Side-chain changes in a nanobody against a bacterial DUF433 protein

A loop tyrosine is the most distinctive residue of this site on the target, a bacterial DUF433 domain-containing protein. It follows another tyrosine and a proline, and several side chains of the starting nanobody (VHH) gather around it. A second target loop adds a methionine, an arginine, a valine and a threonine. Every structure and every effect on binding described here comes from a computer prediction, and none is measured.

Target sequence: MNLNRITFDPNVMGGKPCIRGMRVTVGTIVGLLATGRSNDEIIEAYPYLEMEDLRQALSYAAWRAEEVDIPVVFS

Starting nanobody: EVQLVESGGGLVQPGGSLTLSCAASGFTEIADFMAWYRQAPGKKRELVAYILLTGTTNYMKSVKGRFTISRDNAKNSVYLQMNSLRAEDTAVYYCAAKYDDEPDLYWGQGTLVTVSS

Modelled complex:
């Protein structure tokens, strides 16, 4: 899985995962898709984004969604 | 309040040149994306050129080689140098900027460019 367009810089969006060092987060892209916007509508709103940027944002989000938290609390 | 103000529009003969300027105020940060759009009567607004904070530029096909976009981050301003103007370049030109990661753009009020002999 190639995620080379996903960047982490503490000076950009507080270190959130962003696209190619720009102030557009993976969370923003995934959120726009979740509201029903198509890839083309996102590219229109962000003319500097490419289809590969969107694919990598989704791939990153999918990878993070497989992360498991193990509870340590017993009743 | 945030504001984008265009200037530099006017009447020019075919083959002439104009420089459009746009000053942004009310922003505490520098825009990642600054752009010029235009709208001719009866047509959809179209993206003419953009420039990113990194210096990356992009131009619509019909203006490439004739127009140059530039920015001055210290003045929070973007410019469009328009050379070899043609009648089809006649439009209202709008400055646009993206200040955060929201999908909406901030827009100026527009400046009219008329190319006529």

Residues are numbered sequentially along each chain, without an antibody numbering scheme. Each trial changes the working design, meaning the best nanobody so far, and is compared with it.

1. Ala31Pro and Phe33Tyr come together in CDR1, where Ala31 only grazes the target's Arg23 and Phe33 rests on its Pro47 and Tyr48. Computed binding stays about level, and neither change is kept. Pro31 has no steady contact, while Tyr33 covers the same pair as before, so the extra hydroxyl seems tolerated. Elsewhere, the nanobody's Asp100 gains contacts as its Asp32 and Lys98 lose some.

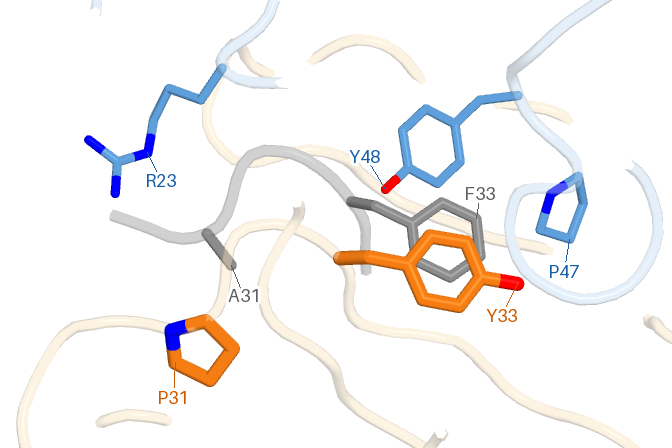
Ala31Pro and Phe33Tyr, with old side chains in gray, new ones in orange, and target Arg23, Pro47 and Tyr48 in blue. Dashes in these pictures mark polar contacts in a single prediction; the description keeps to bonds found in a majority of the models.

2. Lys98Trp replaces a CDR3 lysine that hydrogen-bonds to the backbone of target Ala45 and lies against Tyr46 and Tyr48. Computed binding goes down sharply, so Lys98 stays. The variant cannot be placed on the target with confidence. A bulky indole probably cannot copy a slender chain that runs past the rings to reach a backbone carbonyl.

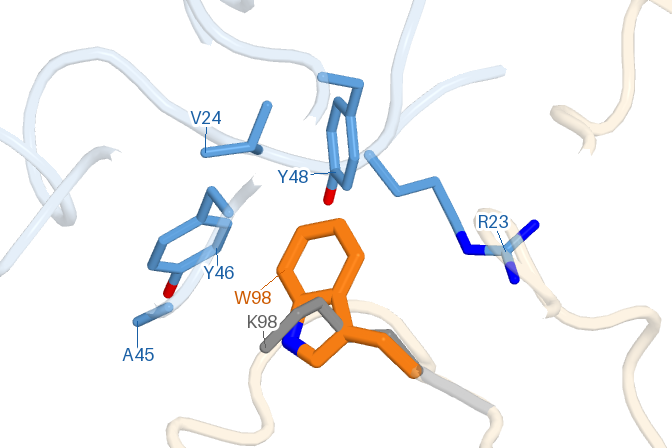
Lys98Trp laid onto the working design's pose, with target Arg23, Val24, Ala45, Tyr46 and Tyr48.

3. Tyr50Val changes a CDR2 residue that leans on the target's Tyr48. This is expected to hurt badly and is dropped. No reliable arrangement of the complex emerges, but a reasonable inference is that valine is too short to replace the contact between the two tyrosines.

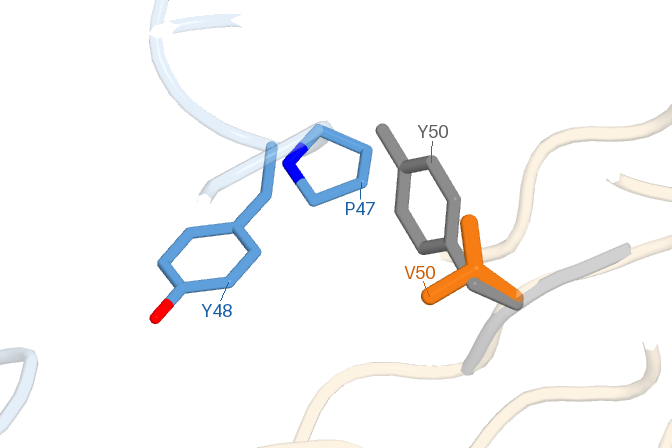
Tyr50Val overlaid on the working design's pose, beside target Pro47 and Tyr48.

4. Asp101Glu lengthens a CDR3 acid that hydrogen-bonds to target Thr25 and Thr28, touches Val24 and Thr28, and makes a backbone hydrogen bond to Tyr46. Computed binding hardly moves, and Asp101 remains. Glutamate keeps those bonds, adds one to the Thr25 backbone and loses the Val24 contact. The threonine hydroxyls appear to accept a carboxylate at either length.

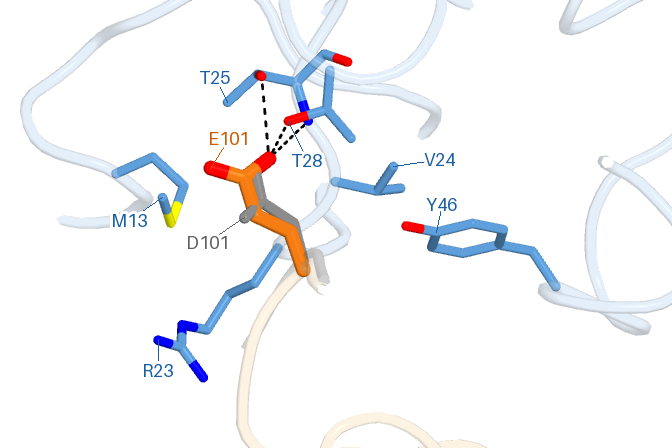
Asp101Glu among target Val24, Thr25, Thr28 and Tyr46.

5. Tyr50Ile puts a branched aliphatic side chain where the ring meets target Tyr48. Computed binding goes down, and the tyrosine is retained. The variant's position on the target is uncertain. Taken with valine, this suggests that hydrophobicity alone is insufficient here and that the ring's reach or flat face matters.

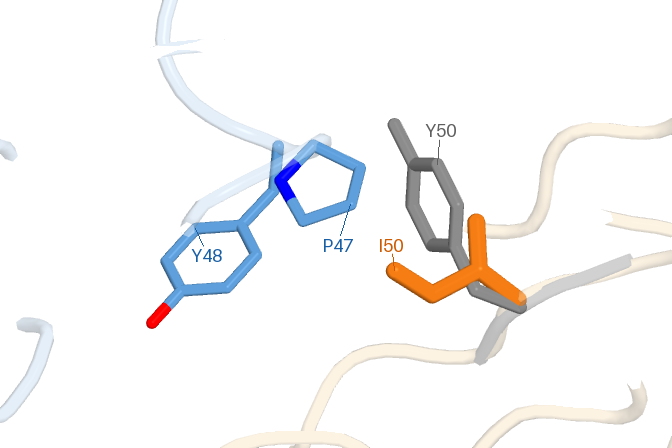
Tyr50Ile laid onto the working design's pose, near target Pro47 and Tyr48.

6. Lys98Asn and Asp101Leu alter the lysine bonded to the target's Ala45 backbone and the aspartate bonded to its Thr25 and Thr28. The pair is expected to hurt and is set aside. There is no dependable pose to inspect. Asparagine may fall short of the carbonyl, and a leucine side chain cannot hydrogen-bond, but the two effects cannot be separated.

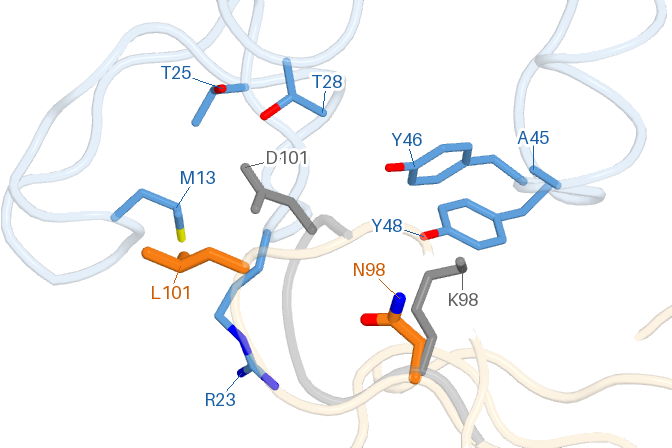
Lys98Asn and Asp101Leu on the working design's pose, with target Thr25, Thr28, Ala45 and Tyr46.

7. Tyr99Arg replaces a CDR3 tyrosine that just brushes target Arg23. Computed binding is essentially unchanged, so Tyr99 stays. The new arginine puts a positive charge close to that of Arg23, while the nanobody's Asp100 picks up contacts with Arg23 and Val24 and a few others disappear. The gains and penalties may roughly cancel.

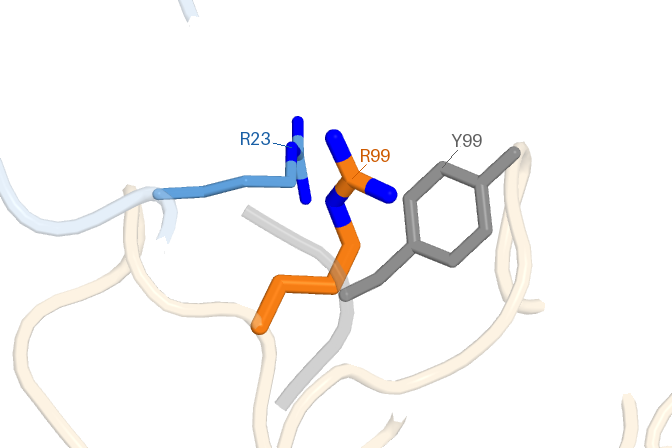
Tyr99Arg next to target Arg23.

8. Asp32Gln removes the charge from a CDR1 residue that lies against target Arg23, forms a salt bridge with it and hydrogen-bonds to its backbone. Computed binding goes up, and Gln32 enters the working design. Glutamine gives up the salt bridge but keeps the other Arg23 contacts, reaches target Met22 and hydrogen-bonds to Tyr48. The nanobody's Asp101 also gains a bond to the target's Thr25 backbone. Spanning both target loops is probably worth more than the charge pair.

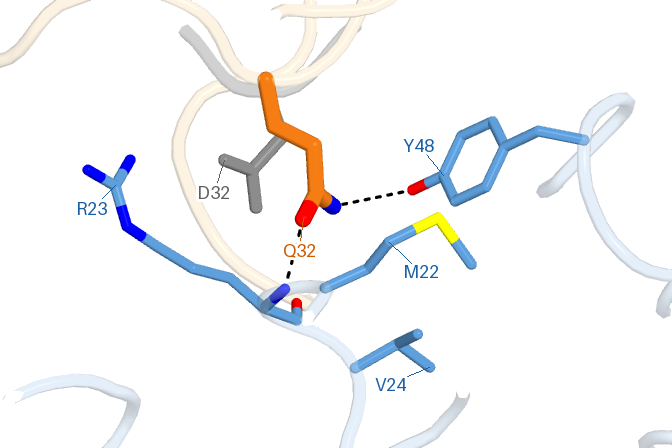
Asp32Gln with target Met22, Arg23, Val24 and Tyr48.

9. Phe33Leu and Leu52Val shrink two side chains that touch target Tyr48, with Phe33 also covering Pro47. Computed binding falls steeply, and both changes are discarded. The prediction settles on no trustworthy complex. Shorter side chains may leave Tyr48 poorly covered, though either change could be responsible.

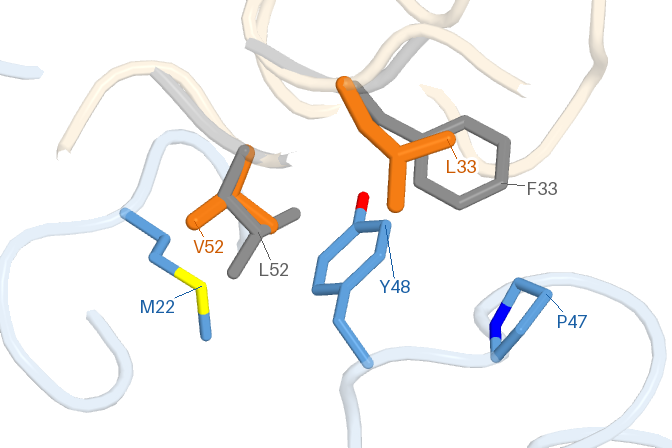
Phe33Leu and Leu52Val overlaid on the working design's pose, with target Met22, Pro47 and Tyr48.

10. Asp101Tyr puts an aromatic ring in place of the acid held by target Thr25 and Thr28. It is expected to hurt a great deal, so the aspartate stays. The variant has no convincing placement. Since glutamate is tolerated, the likely problem is loss of the carboxylate, added bulk, or both.

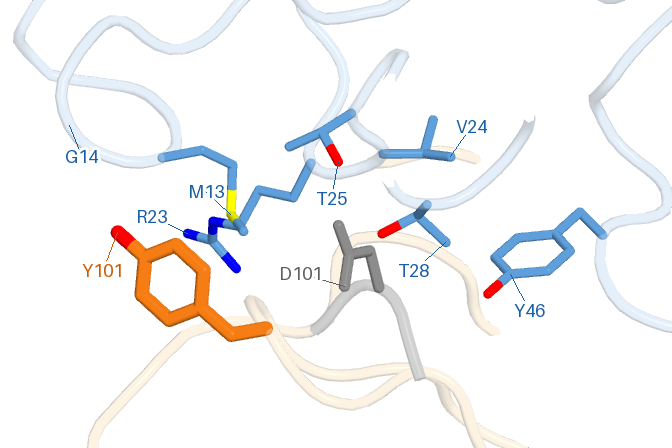
Asp101Tyr laid onto the working design's pose, among target Val24, Thr25, Thr28 and Tyr46.

11. Leu52His and Tyr99Leu change a CDR2 leucine resting on target Tyr48 and a tyrosine that now makes a backbone hydrogen bond to target Arg23. Computed binding goes down, and neither is carried forward. His52 touches both Met22 and Tyr48 of the target, Leu99 has no lasting contact, and the nanobody's Gln32 loses its hold on Met22 and Tyr48. Histidine may compete with Gln32 for space, although the lost bond at position 99 could matter as much.

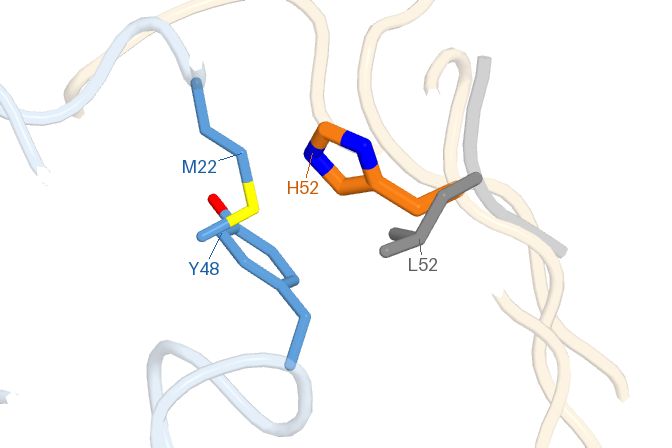
Leu52His beside target Met22 and Tyr48.

12. Phe33Met swaps the ring on target Pro47 and Tyr48 for a flexible thioether chain. The change is expected to help and joins the working design. Met33 touches the same two residues, the nanobody's Pro103 regains a contact with target Arg37 lost in trial 8, and Gln32 loses its bond to Tyr48. These contacts do not clearly explain the gain. Perhaps an unbranched chain fits the surface more closely.

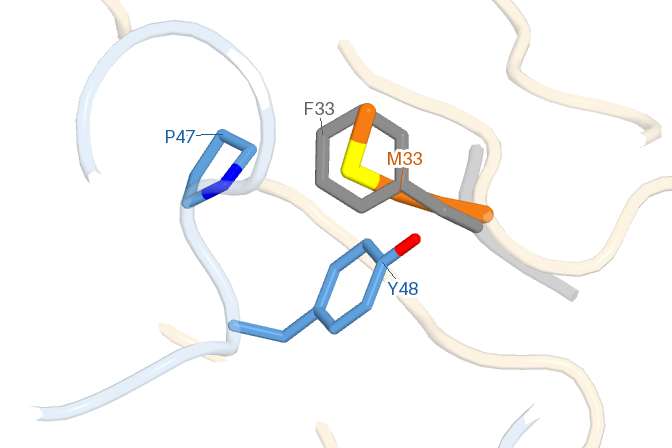
Phe33Met against target Pro47 and Tyr48.

13. Gln32Asp puts the starting residue back where glutamine touches target Met22 and bonds to the Arg23 backbone. Computed binding drops a long way, so Gln32 is retained. Aspartate restores the salt bridge with Arg23 but makes neither of those contacts, and the nanobody's Tyr99 loses its backbone bond to Arg23. As in trial 8, reach seems to count for more than charge.

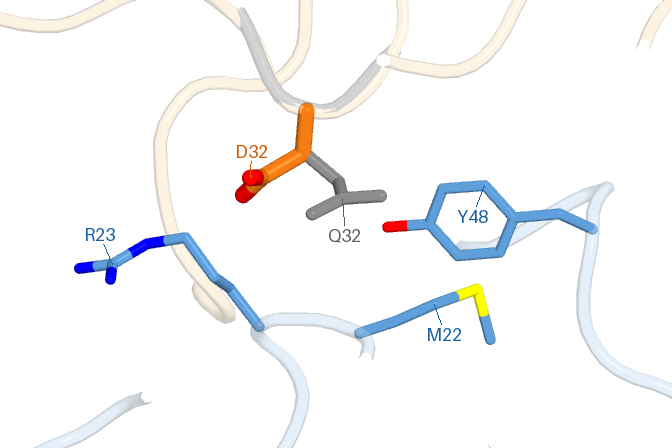
Gln32Asp with target Met22, Arg23 and Tyr48.

14. Gln32Ala and Tyr99Asn change two residues that hydrogen-bond with target Arg23, the first also touching Met22. Together they are expected to hurt severely, and the working design stands. Neither new residue holds a steady contact, and the nanobody's Ile30 loses its backbone bond to Arg23. Its Asp100 gains a salt bridge to that arginine, apparently too little to make up for a looser grip on the loop. The share due to each change is unknown.

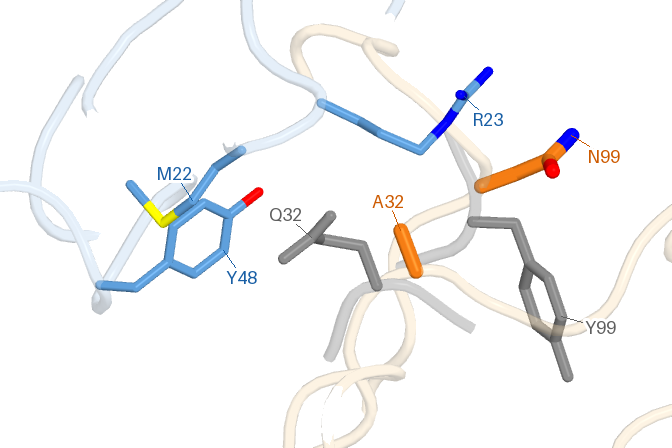
Gln32Ala and Tyr99Asn near target Met22, Arg23 and Tyr48.

15. Tyr50Val is tried with Gln32 and Met33 in place, where the tyrosine touches both Pro47 and Tyr48 of the target. Computed binding again goes far down, and Tyr50 stays. As in trial 3, no clear pose results, which suggests that the new CDR1 residues cannot stand in for this ring.

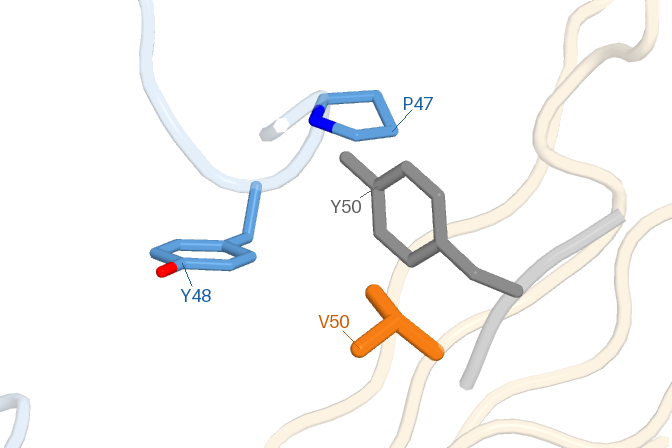
Tyr50Val beside target Pro47 and Tyr48.

16. Gln32Trp and Pro103Phe replace the glutamine on target Met22 and Arg23 and a CDR3 proline on target Arg37 and Tyr46. Computed binding goes up, and both changes are kept. Trp32 lies against Met22, Arg23 and Tyr48, while Phe103 contacts the target's Leu32, Arg37 and Ala45 and makes a backbone hydrogen bond to Tyr46. The nanobody's Asp100 touches target Met13 and takes over the Arg23 salt bridge from the nanobody's Glu29. Both rings plausibly bury more nonpolar surface, but neither can be credited alone.

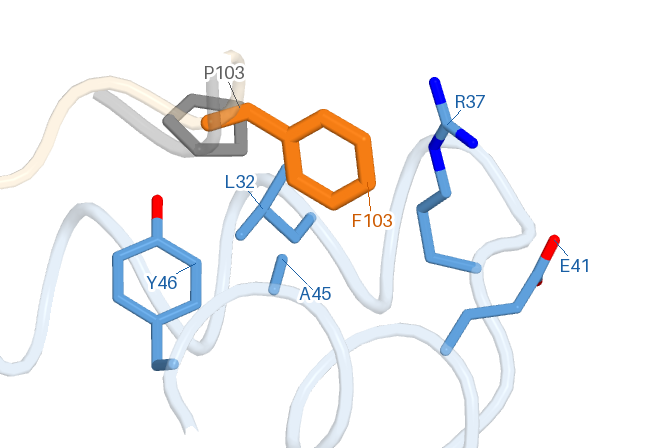
Pro103Phe among target Leu32, Arg37, Glu41, Ala45 and Tyr46.

17. Phe103Gly removes the side chain lying on target Leu32, Arg37 and Ala45. This is expected to hurt greatly, so Phe103 remains. Glycine only skims target Tyr46, and the nanobody's Lys98, Tyr99 and Asp100 each lose a contact. Lost packing and a more flexible CDR3 are both plausible causes. The comparison favors phenylalanine over glycine without showing how much it adds over proline.

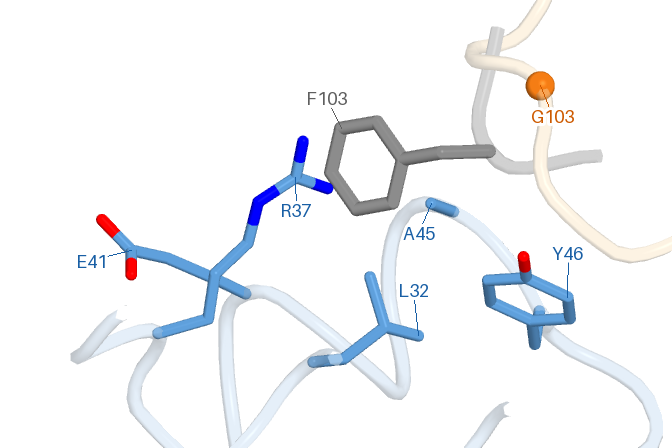
Phe103Gly with target Leu32, Arg37, Glu41, Ala45 and Tyr46.

The best design overall comes from trial 16 and differs from the start by Asp32Trp, Phe33Met and Pro103Phe. Its computed binding is far above that of the start, and its interface is predicted with confidence.

Final nanobody: EVQLVESGGGLVQPGGSLTLSCAASGFTEIAWMMAWYRQAPGKKRELVAYILLTGTTNYMKSVKGRFTISRDNAKNSVYLQMNSLRAEDTAVYYCAAKYDDEFDLYWGQGTLVTVSS

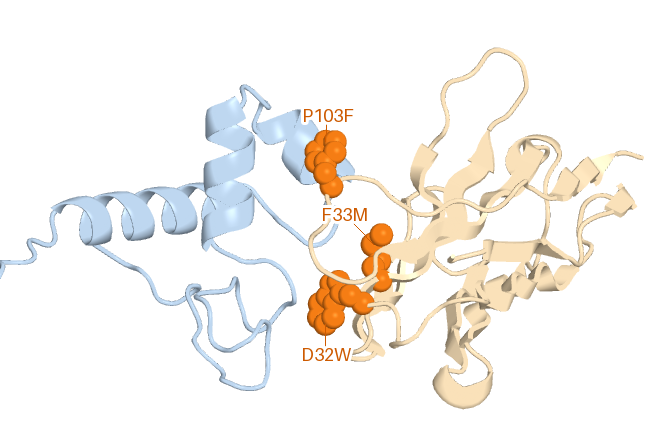
The final complex, with the target in pale blue, the nanobody in pale orange and the side chains that differ from the start as orange spheres.

The predictions favor a nanobody that surrounds the target's Pro47 and Tyr48 with sizeable, mostly nonpolar side chains: an aromatic ring at position 50, methionine at 33, and leucines at 47 and 52. At nanobody position 32, they favor a residue long enough to reach target Met22 while staying on Arg23, as glutamine and tryptophan do. In the final model, that arginine is also held by backbone bonds from Ile30 and Tyr99 and a salt bridge from Asp100.

In CDR3, the preferred arrangement is lysine at 98 for the target's Ala45 backbone, a carboxylate at 101 for its Thr25 and Thr28, and phenylalanine at 103 for the patch formed by its Leu32, Arg37 and Ala45. The predictions argue against valine or isoleucine at 50, bulky aromatics at 98 or 101, glycine at 103, and shrinking 33 and 52 together. They also disfavor aspartate at 32, even though it forms a salt bridge.